# Shaping a nanobody against pyridoxamine 5'-phosphate oxidase

The target is pyridoxamine 5'-phosphate oxidase from the Terrabacteria group.

Target sequence: MADIQKIYDFLDQAGVFFLATEDGDQPKCRPLGFKMMDQHTLYFGIGTHKNVYRQLQKNPKCEICACIKDHFLRWYGEAVFESDPVYEEKALRIMPPLKDIYNEKTGYHMGVFHLVHSRAEFCDITGHPEDTLDI

Starting nanobody, numbered sequentially along the chain: QVQLVESGGGLVQPGGRLRLSCAASGFTFSITAMQWYRQSPGTERELVAAIRPKGDKTDYGDSVKGRFTISRDNAKTTVYLEMNSLKPEDTATYYCSAFNGVGLYWGRGTQVTVSS

Predicted complex (target, then binder):
């Protein structure tokens, strides 16, 4: 509870954070900004039509990285996607502009996921870990 | 550098009104969706209102429908929240937010307190 809230607060303050994934032998990384907390679980969203979705289906190991001035977060684990459409519906309610991307006309859906078997490292700019959380 | 600066908060009586402003810079405002969120102590942050880049489509949280109006002035790169019929339950920190299709940016918030 308190541990996941610390991660949420850091990502919220950062505004934009980055998701690193594996594409075979090539690391890939892209920015994200959407997140939502639901019953003490922190969720993220990516379009199921995007390469990042397919990459996570093949290898769910990933890392979320964010930077605030002279501090950064590395949060790494395994992505687990939700099959219940209620999570996409909640995301669209929380962030209505997403409805312009994910709708009947485009045919796109948001894959909503959270991390399991994860570790978060809160570091200063020198790279020294100030705090480490297992989630 | 993206900057979102909220203003117009303060202390008001129940039934009063306030107008919040959010001055934006560091991005192309006219193609960016803008939002207001709020958070009161002990609660999760909630959507108050959202407005599309052209101002032609809006969304409101259930608790503020009919009382609050979001608008934008693209020439002034500013988004507004007109707050009418204020209730003690509207007491919160109000945050301006910008969505660029990928990332979310937040202002530092402005306090609204509705109290006798």
């Amino acid at each position: 509870m308190a541990d996941i809230q610390k991660i949420y607060d850091f990502l919220d303050q950062a505004g934009v954070f980055f998701l690193a994934t594996e594409d075979g032998d090539q690391p890939k990384c892209r920015p994200l900004g959407f997140k939502m907390m639901d019953q003490h679980t922190l969720y993220f969203g990516i379009g199921t039509h995007k390469n990042v979705y397919r990459q996570l289906q093949k290898n769910p190991k990933c890392e979320i990285c964010a930077c605030i001035k002279d501090h950064f977060l590395r949060w790494y684990g395994e992505a687990v996607f939700e099959s219940d459409p209620v999570y996409e519906e909640k995301a669209l309610r929380i962030m209505p502009p997403l409805k312009d991307i994910y709708n009947e006309k485009t045919g796109y859906h948001m894959g909503v996921f959270h991390l399991v078997h994860s570790r978060a490292e809160f570091c200063d700019i020198t790279g020294h870990p100030e705090d480490t959380l297992d989630i | 550098q993206v900057q979102l600066v909220e203003s117009g908060g303060g202390l008001v009586q129940p039934g009063g009104r306030l107008r919040l402003s959010c001055a934006a810079s560091g991005f192309t405002f006219s193609i960016t969706a803008m939002q207001w969120y709020r958070q009161s102590p002990g609660t999760e942050r909630e959507l108050v209102a959202a407005i599309r880049p052209k101002g032609d489509k809006t969304d409101y949280g259930d608790s503020v429908k009919g009382r609050f109006t979001i608008s934008r002035d693209n020439a002034k790169t500013t988004v507004y929240l007109e707050m009418n019929s204020l209730k003690p339950e509207d007491t919160a920190t109000y945050y301006c937010s910008a969505f660029n299709g990928v990332g979310l940016y937040w202002g530092r918030g402005t306090q609204v307190t509705v109290s006798s």

Every structure and binding effect described here is a computational prediction, not a measurement.

## CDR2 and CDR3 around the target's helix

The binder's K57, in CDR2, only grazes target D100. True or false: K57Y weakens predicted binding? True, and severely. The model cannot place this variant reliably, and so faint an original contact does little to explain why. The starting design remains the current lead.

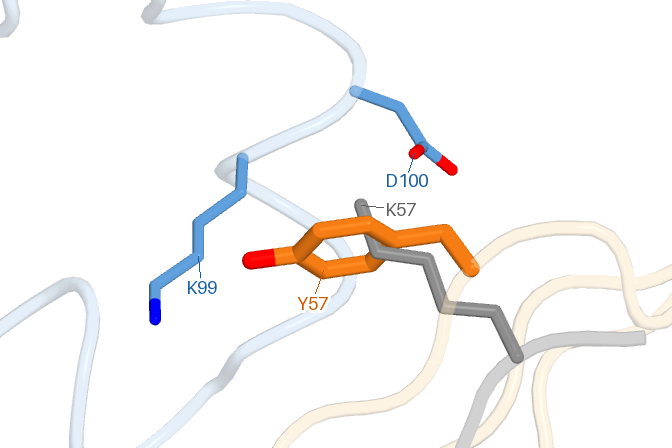
K57Y beside target K99 and D100, with the old side chain in gray, the new one in orange and target residues in blue. Throughout, dashed lines are the polar contacts of just the one model drawn; a bond that most other predictions lack is treated as absent in the text.

In CDR3, the binder's F99 rests against target M95. What does F99W do to predicted affinity? It raises it greatly, and this variant becomes the current lead. Tryptophan keeps M95 and also reaches target G33 and P97, so its larger ring probably covers more of this nonpolar patch.

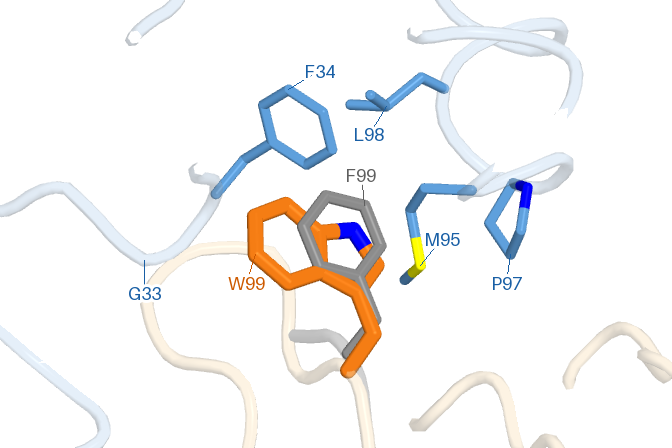
F99W with target G33, F34, M95, P97 and L98.

The binder's A50, in CDR2, sits against target P96. Will A50P let it engage the target more strongly? No, far less strongly in the prediction, and no convincing complex emerges. Proline restricts the backbone and has no amide hydrogen to donate, which may disturb the strand supporting CDR2.

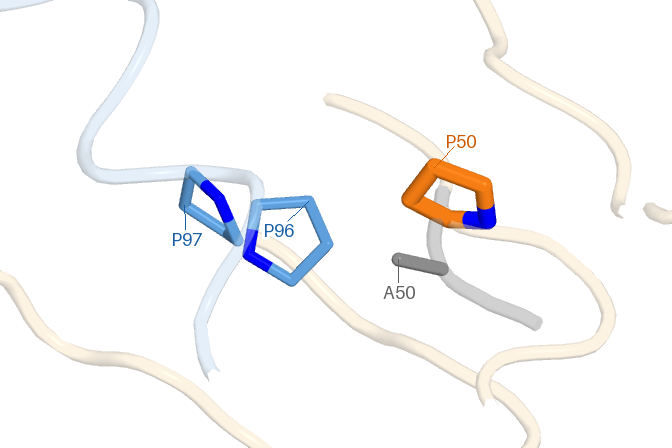
A50P next to target P96 and P97.

The binder's R52 touches target P97, hydrogen-bonds to the P96 backbone and forms a salt bridge with D100. Its V102 meets target P31 and shares a backbone hydrogen bond with G33, while its Y105 lies against target G15 and V16. Do R52V, V102Y and Y105T together make a better or a worse binder? A much worse one, by prediction, with no dependable binding mode. Valine cannot reproduce arginine's polar contacts, but any of the three mutations could be responsible.

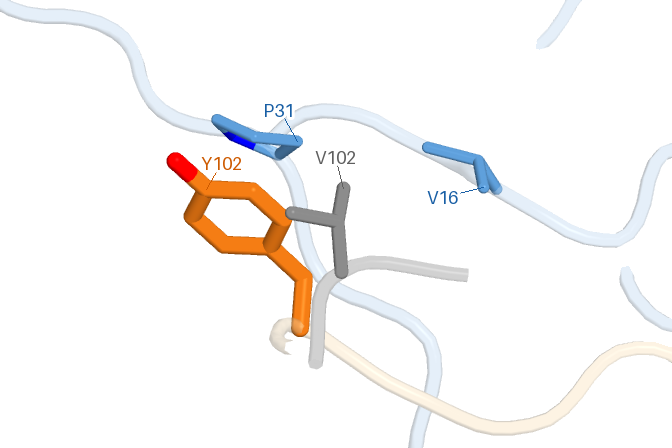
V102Y with target V16 and P31.

The binder's G103, in CDR3, brushes target G15, V16 and G33. Is G103I harmful or helpful? Neither, apparently: predicted binding stays about the same, and the current lead stands. Isoleucine settles against V16, and binder W99 trades target G33 for L98. Meanwhile, two interactions present in the current lead disappear: a salt bridge from binder K57 to target D100, and a backbone hydrogen bond from binder L104 to target G15. Gains and losses may simply cancel.

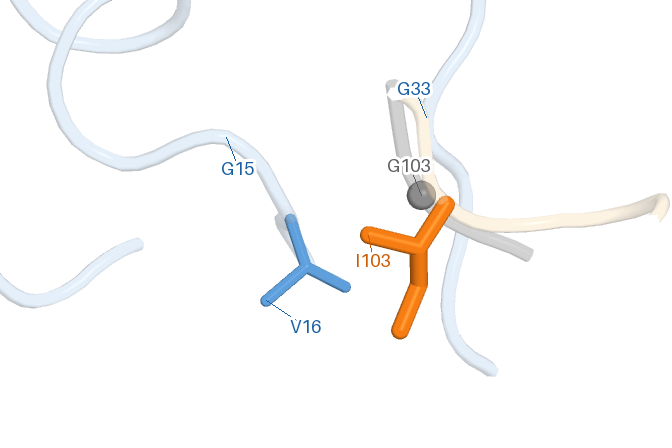
G103I among target G15, V16 and G33.

## Position 50 and the target's prolines

The binder's A50 meets target P96 with just a methyl group. Is the binder improved by A50F? It appears not; predicted binding falls sharply, and the complex becomes uncertain. Aromatic rings often stack well on proline, but there may be too little room for one here.

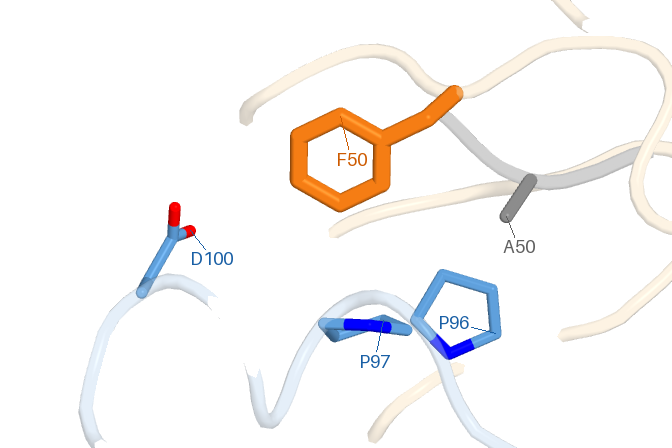
A50F near target P96, P97 and D100.

A50G instead removes the methyl group that touches target P96. True or false: the binder is now expected to bind less well than the current lead? True, it binds less well in the model. Glycine makes no lasting target contact. Binder R52 moves against P96, but binder D59 loses its salt bridge to target K99, and binder Y105 loses target G15. Alanine seems to fill a small space while keeping its neighbours in position, and it stays.

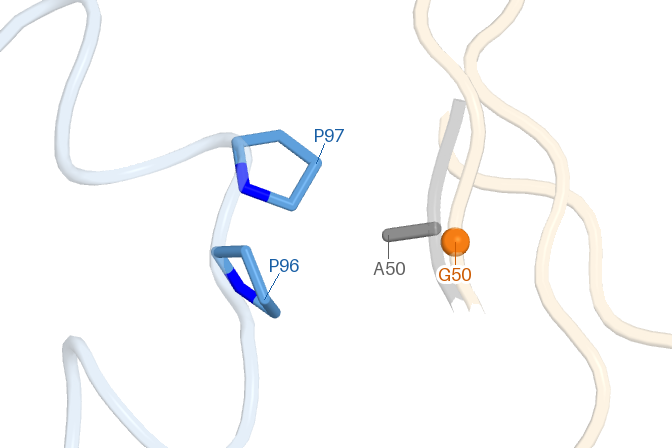
A50G beside target P96 and P97.

## CDR3 along the target's strand, and the loops nearby

The binder's P53 has no consistent target contact, its V102 meets target P31 and the G33 backbone, and its G103 skims target G15, V16 and G33. What do P53T, V102I and G103W do to predicted affinity? They raise it, and all three enter the current lead.

Binder I102 keeps the old contacts and adds target L32, W103 lies against target V16 and P31, and T53 still makes no steady contact. Binder W99 gains target L98, although binder Q35 loses target M95, R52 loses target P97, and K57 loses its bridge to target D100. Broader hydrophobic coverage by CDR3 is a plausible explanation, but no single mutation can claim the credit.

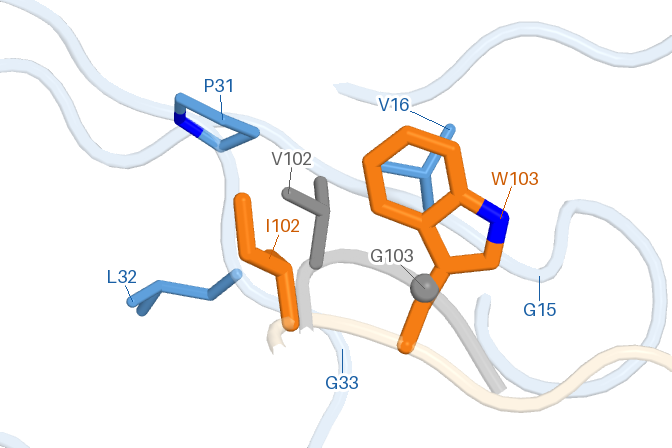
V102I and G103W with target G15, V16, P31, L32 and G33.

The binder's D59 touches target P96 and pairs with K99. Its W99 covers target M95, P97 and L98, and its I102 lies along target P31, L32 and G33. Will D59W, W99F and I102N make it engage more strongly? No, the prediction is far weaker, without a trustworthy arrangement of the two proteins. The variant removes a charge, shrinks a ring and puts a polar group on a nonpolar patch, and these effects cannot be separated.

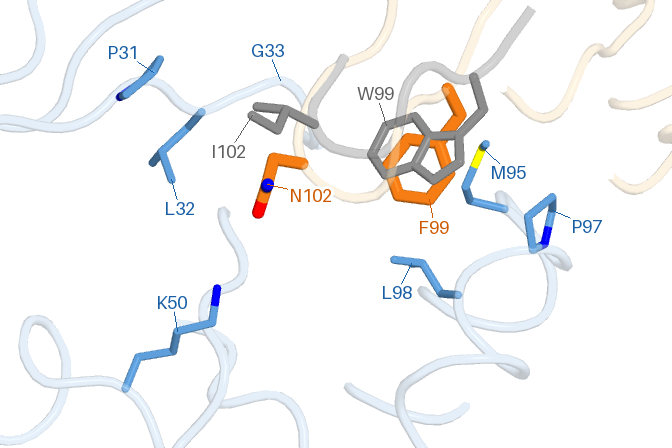
I102N and W99F with target P31, L32, G33, M95, P97 and L98.

The binder's T32, in CDR1, has no regular contact with the target. Does T32K make a better or a worse binder? A better one, according to the model, and it joins the current lead. Lysine makes no steady contact either. However, binder Q35 regains target M95, and binder A50 and R52 both meet target P97, while R52 gives up its hydrogen bond to the P96 backbone. The benefit is probably indirect, perhaps a change in how the loops sit.

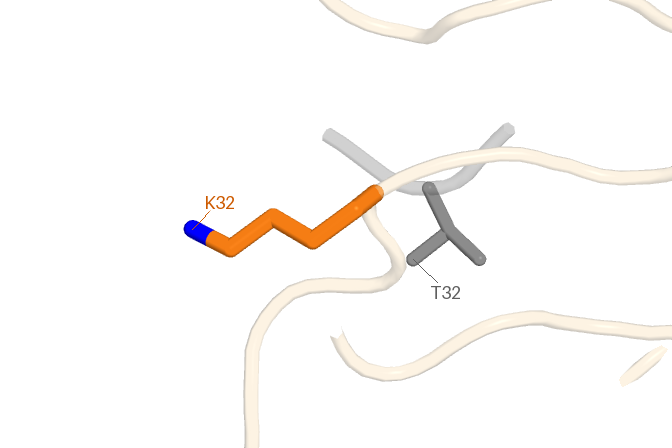
T32K, with no target residue close enough to be drawn.

The binder's A50 now touches target P97, its D59 meets target P96 and K99, and its I102 follows target P31 through G33. Is the combination of A50Y, D59T and I102F harmful or helpful? Very harmful, the prediction suggests, and the model finds no clear way to dock it. Crowding by either ring or loss of the salt bridge could contribute.

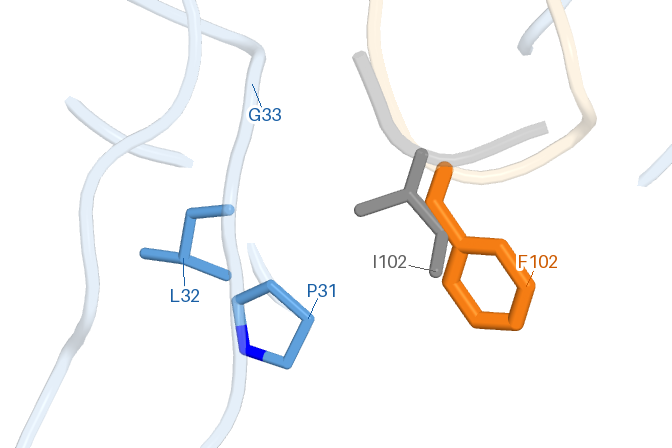
I102F alongside target P31, L32 and G33.

## Charges and close contacts across the interface

The binder's R52 lies against target P97 and D100, forming a salt bridge with the latter. Is the binder improved by R52L? It appears not; modelled binding worsens greatly. Leucine still touches both residues but cannot pair with the aspartate's charge. Binder R45 also moves away from the like-charged target K35, without rescuing the variant. With the surrounding residues unchanged, nonpolar contact seems a poor substitute for what arginine provides.

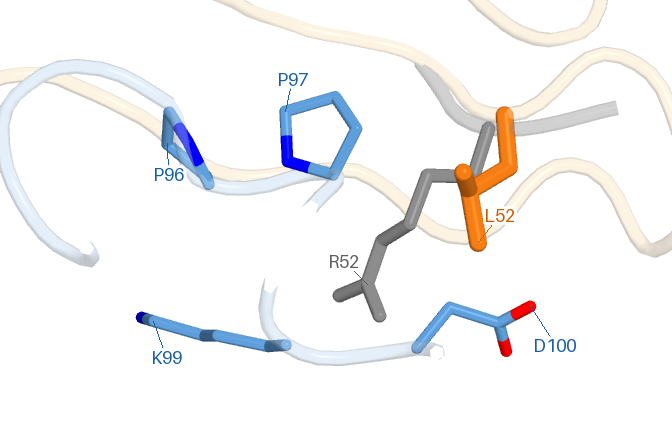
R52L with target P96, P97, K99 and D100.

The binder's D59 touches target P96 and forms a salt bridge with K99. True or false: with D59N, predicted binding falls below the current lead's? True, far below. Asparagine keeps P96 but loses the bridge, and binder I102 slips off target L32. Since the two side chains are nearly the same shape, the likely cost is losing the charge with nothing to replace it.

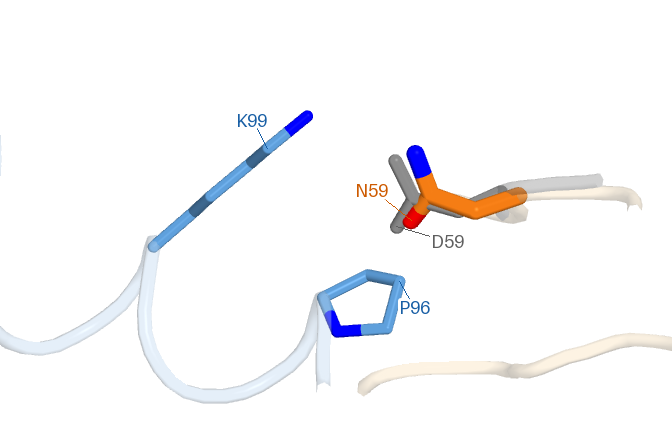
D59N near target P96 and K99.

The binder's A50 contacts target P97, its K54 grazes target D100, and its L104 leans on target M95. What do A50F, K54H and L104T do to expected affinity? They lower it drastically. Binder F50 touches both target P96 and P97, but H54 has no steady contact, and T104 only skims target G15 and M95. Binder R52 loses P97, while binder D59 loses both P96 and its bridge to target K99. The ring may be displacing its neighbours, consistent with A50F alone, though the other mutations could contribute.

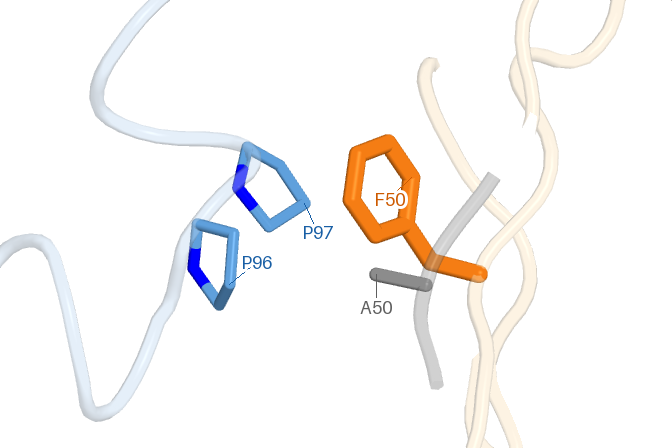
A50F next to target P96 and P97.

The binder's A33 and A50 both touch target P97, while its I102 runs along target P31, L32 and G33. Will A33V, A50M and I102L strengthen the predicted interaction? No, it becomes much weaker, and the binder's placement is unresolved. Enlarging both alanines may crowd P97, although leucine's different branching could matter too.

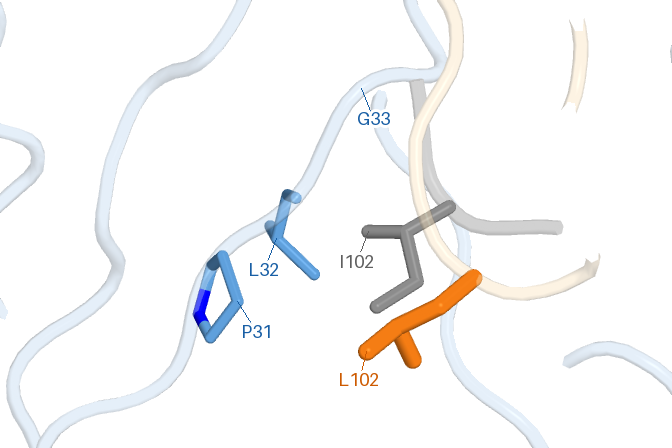
I102L with target P31, L32 and G33.

The binder's R52 and D59 form salt bridges with target D100 and K99, respectively, and its L104 contacts target M95. Do R52P, D59Y and L104T make a better or a worse binder? Neither; it stays comparable in the prediction, and the current lead is kept. Binder P52 only brushes D100, and T104 only brushes target G15 and M95, while Y59 lies against target P96 and K99. The tyrosine ring may compensate by covering the proline and the lysine's carbon chain. Whatever the cause, the two bridges appear replaceable in the right combination.

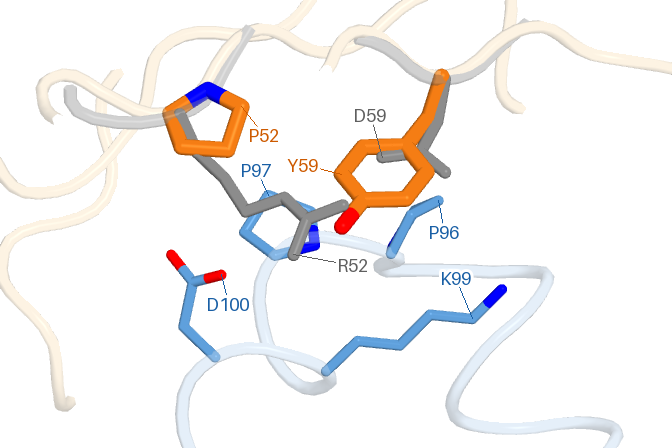
D59Y and R52P with target P96, P97, K99 and D100.

The binder's Q35, in CDR1, sits against target M95. Is Q35R harmful or helpful? Apparently very harmful: predicted binding drops steeply, with no credible complex. A long, charged side chain is probably hard to accommodate beside this nonpolar residue.

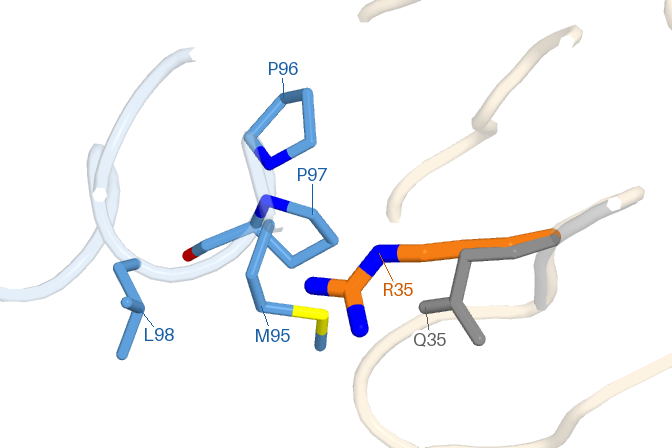
Q35R laid onto the current lead's pose, with target M95, P96, P97 and L98.

The binder's R52 touches target P97 and pairs with D100. Is the binder improved by R52K, which keeps the positive charge? It appears not; predicted binding is far worse, and the model cannot settle on a pose. Charge alone seems insufficient here, perhaps because lysine lacks arginine's reach and flat hydrogen-bonding end.

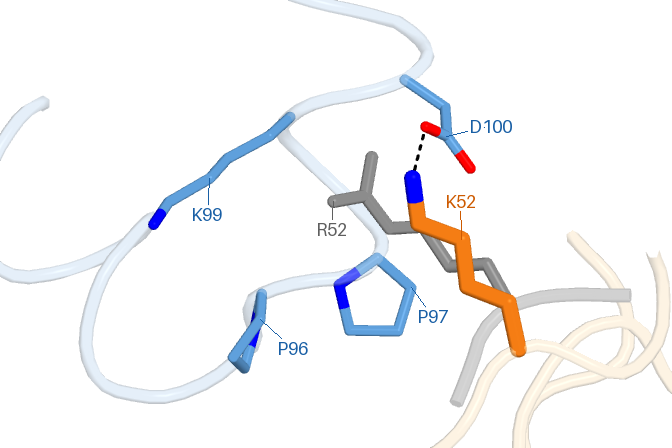
R52K near target P96, P97, K99 and D100.

## What this target wants

The best design overall carries T32K, P53T, F99W, V102I and G103W. It is predicted to bind far better than the starting nanobody, with a confidently modelled interface.

Final sequence: QVQLVESGGGLVQPGGRLRLSCAASGFTFSIKAMQWYRQSPGTERELVAAIRTKGDKTDYGDSVKGRFTISRDNAKTTVYLEMNSLKPEDTATYYCSAWNGIWLYWGRGTQVTVSS

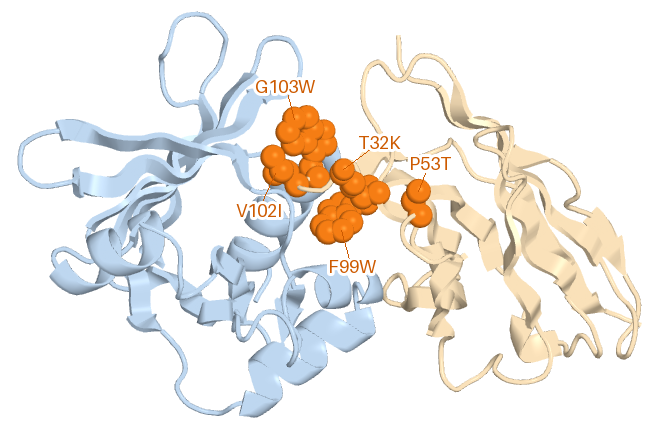
The final complex, with the target in pale blue, the binder in pale orange and side chains that differ from the start as orange spheres.

The predictions favor broad hydrophobic coverage from CDR3. Tryptophan at binder position 99 has the clearest individual support and ends up touching target M95, P97, L98 and I101. Binder I102 and W103, introduced together with T53, cover target V16, P31 and L32, and I102 keeps the backbone hydrogen bond to target G33. Lysine at binder position 32 appears to help indirectly.

Near the target's prolines, the predictions favor small side chains on the binder: alanine at position 50 and, less certainly, at 33. Binder Q35 and L104 meet target M95. In the framework, which no variant tests, L47 touches target P96, Y37 hydrogen-bonds to the target I94 backbone, and R45 pairs with target D12.

Binder R52 and D59 complement target D100 and K99, and are best kept unless changed together, as in the comparable variant with P52, Y59 and T104. The predictions argue against lone substitutions at either position, even conservative ones, and against bulk, proline or glycine at 50, arginine at 35 and tyrosine at 57.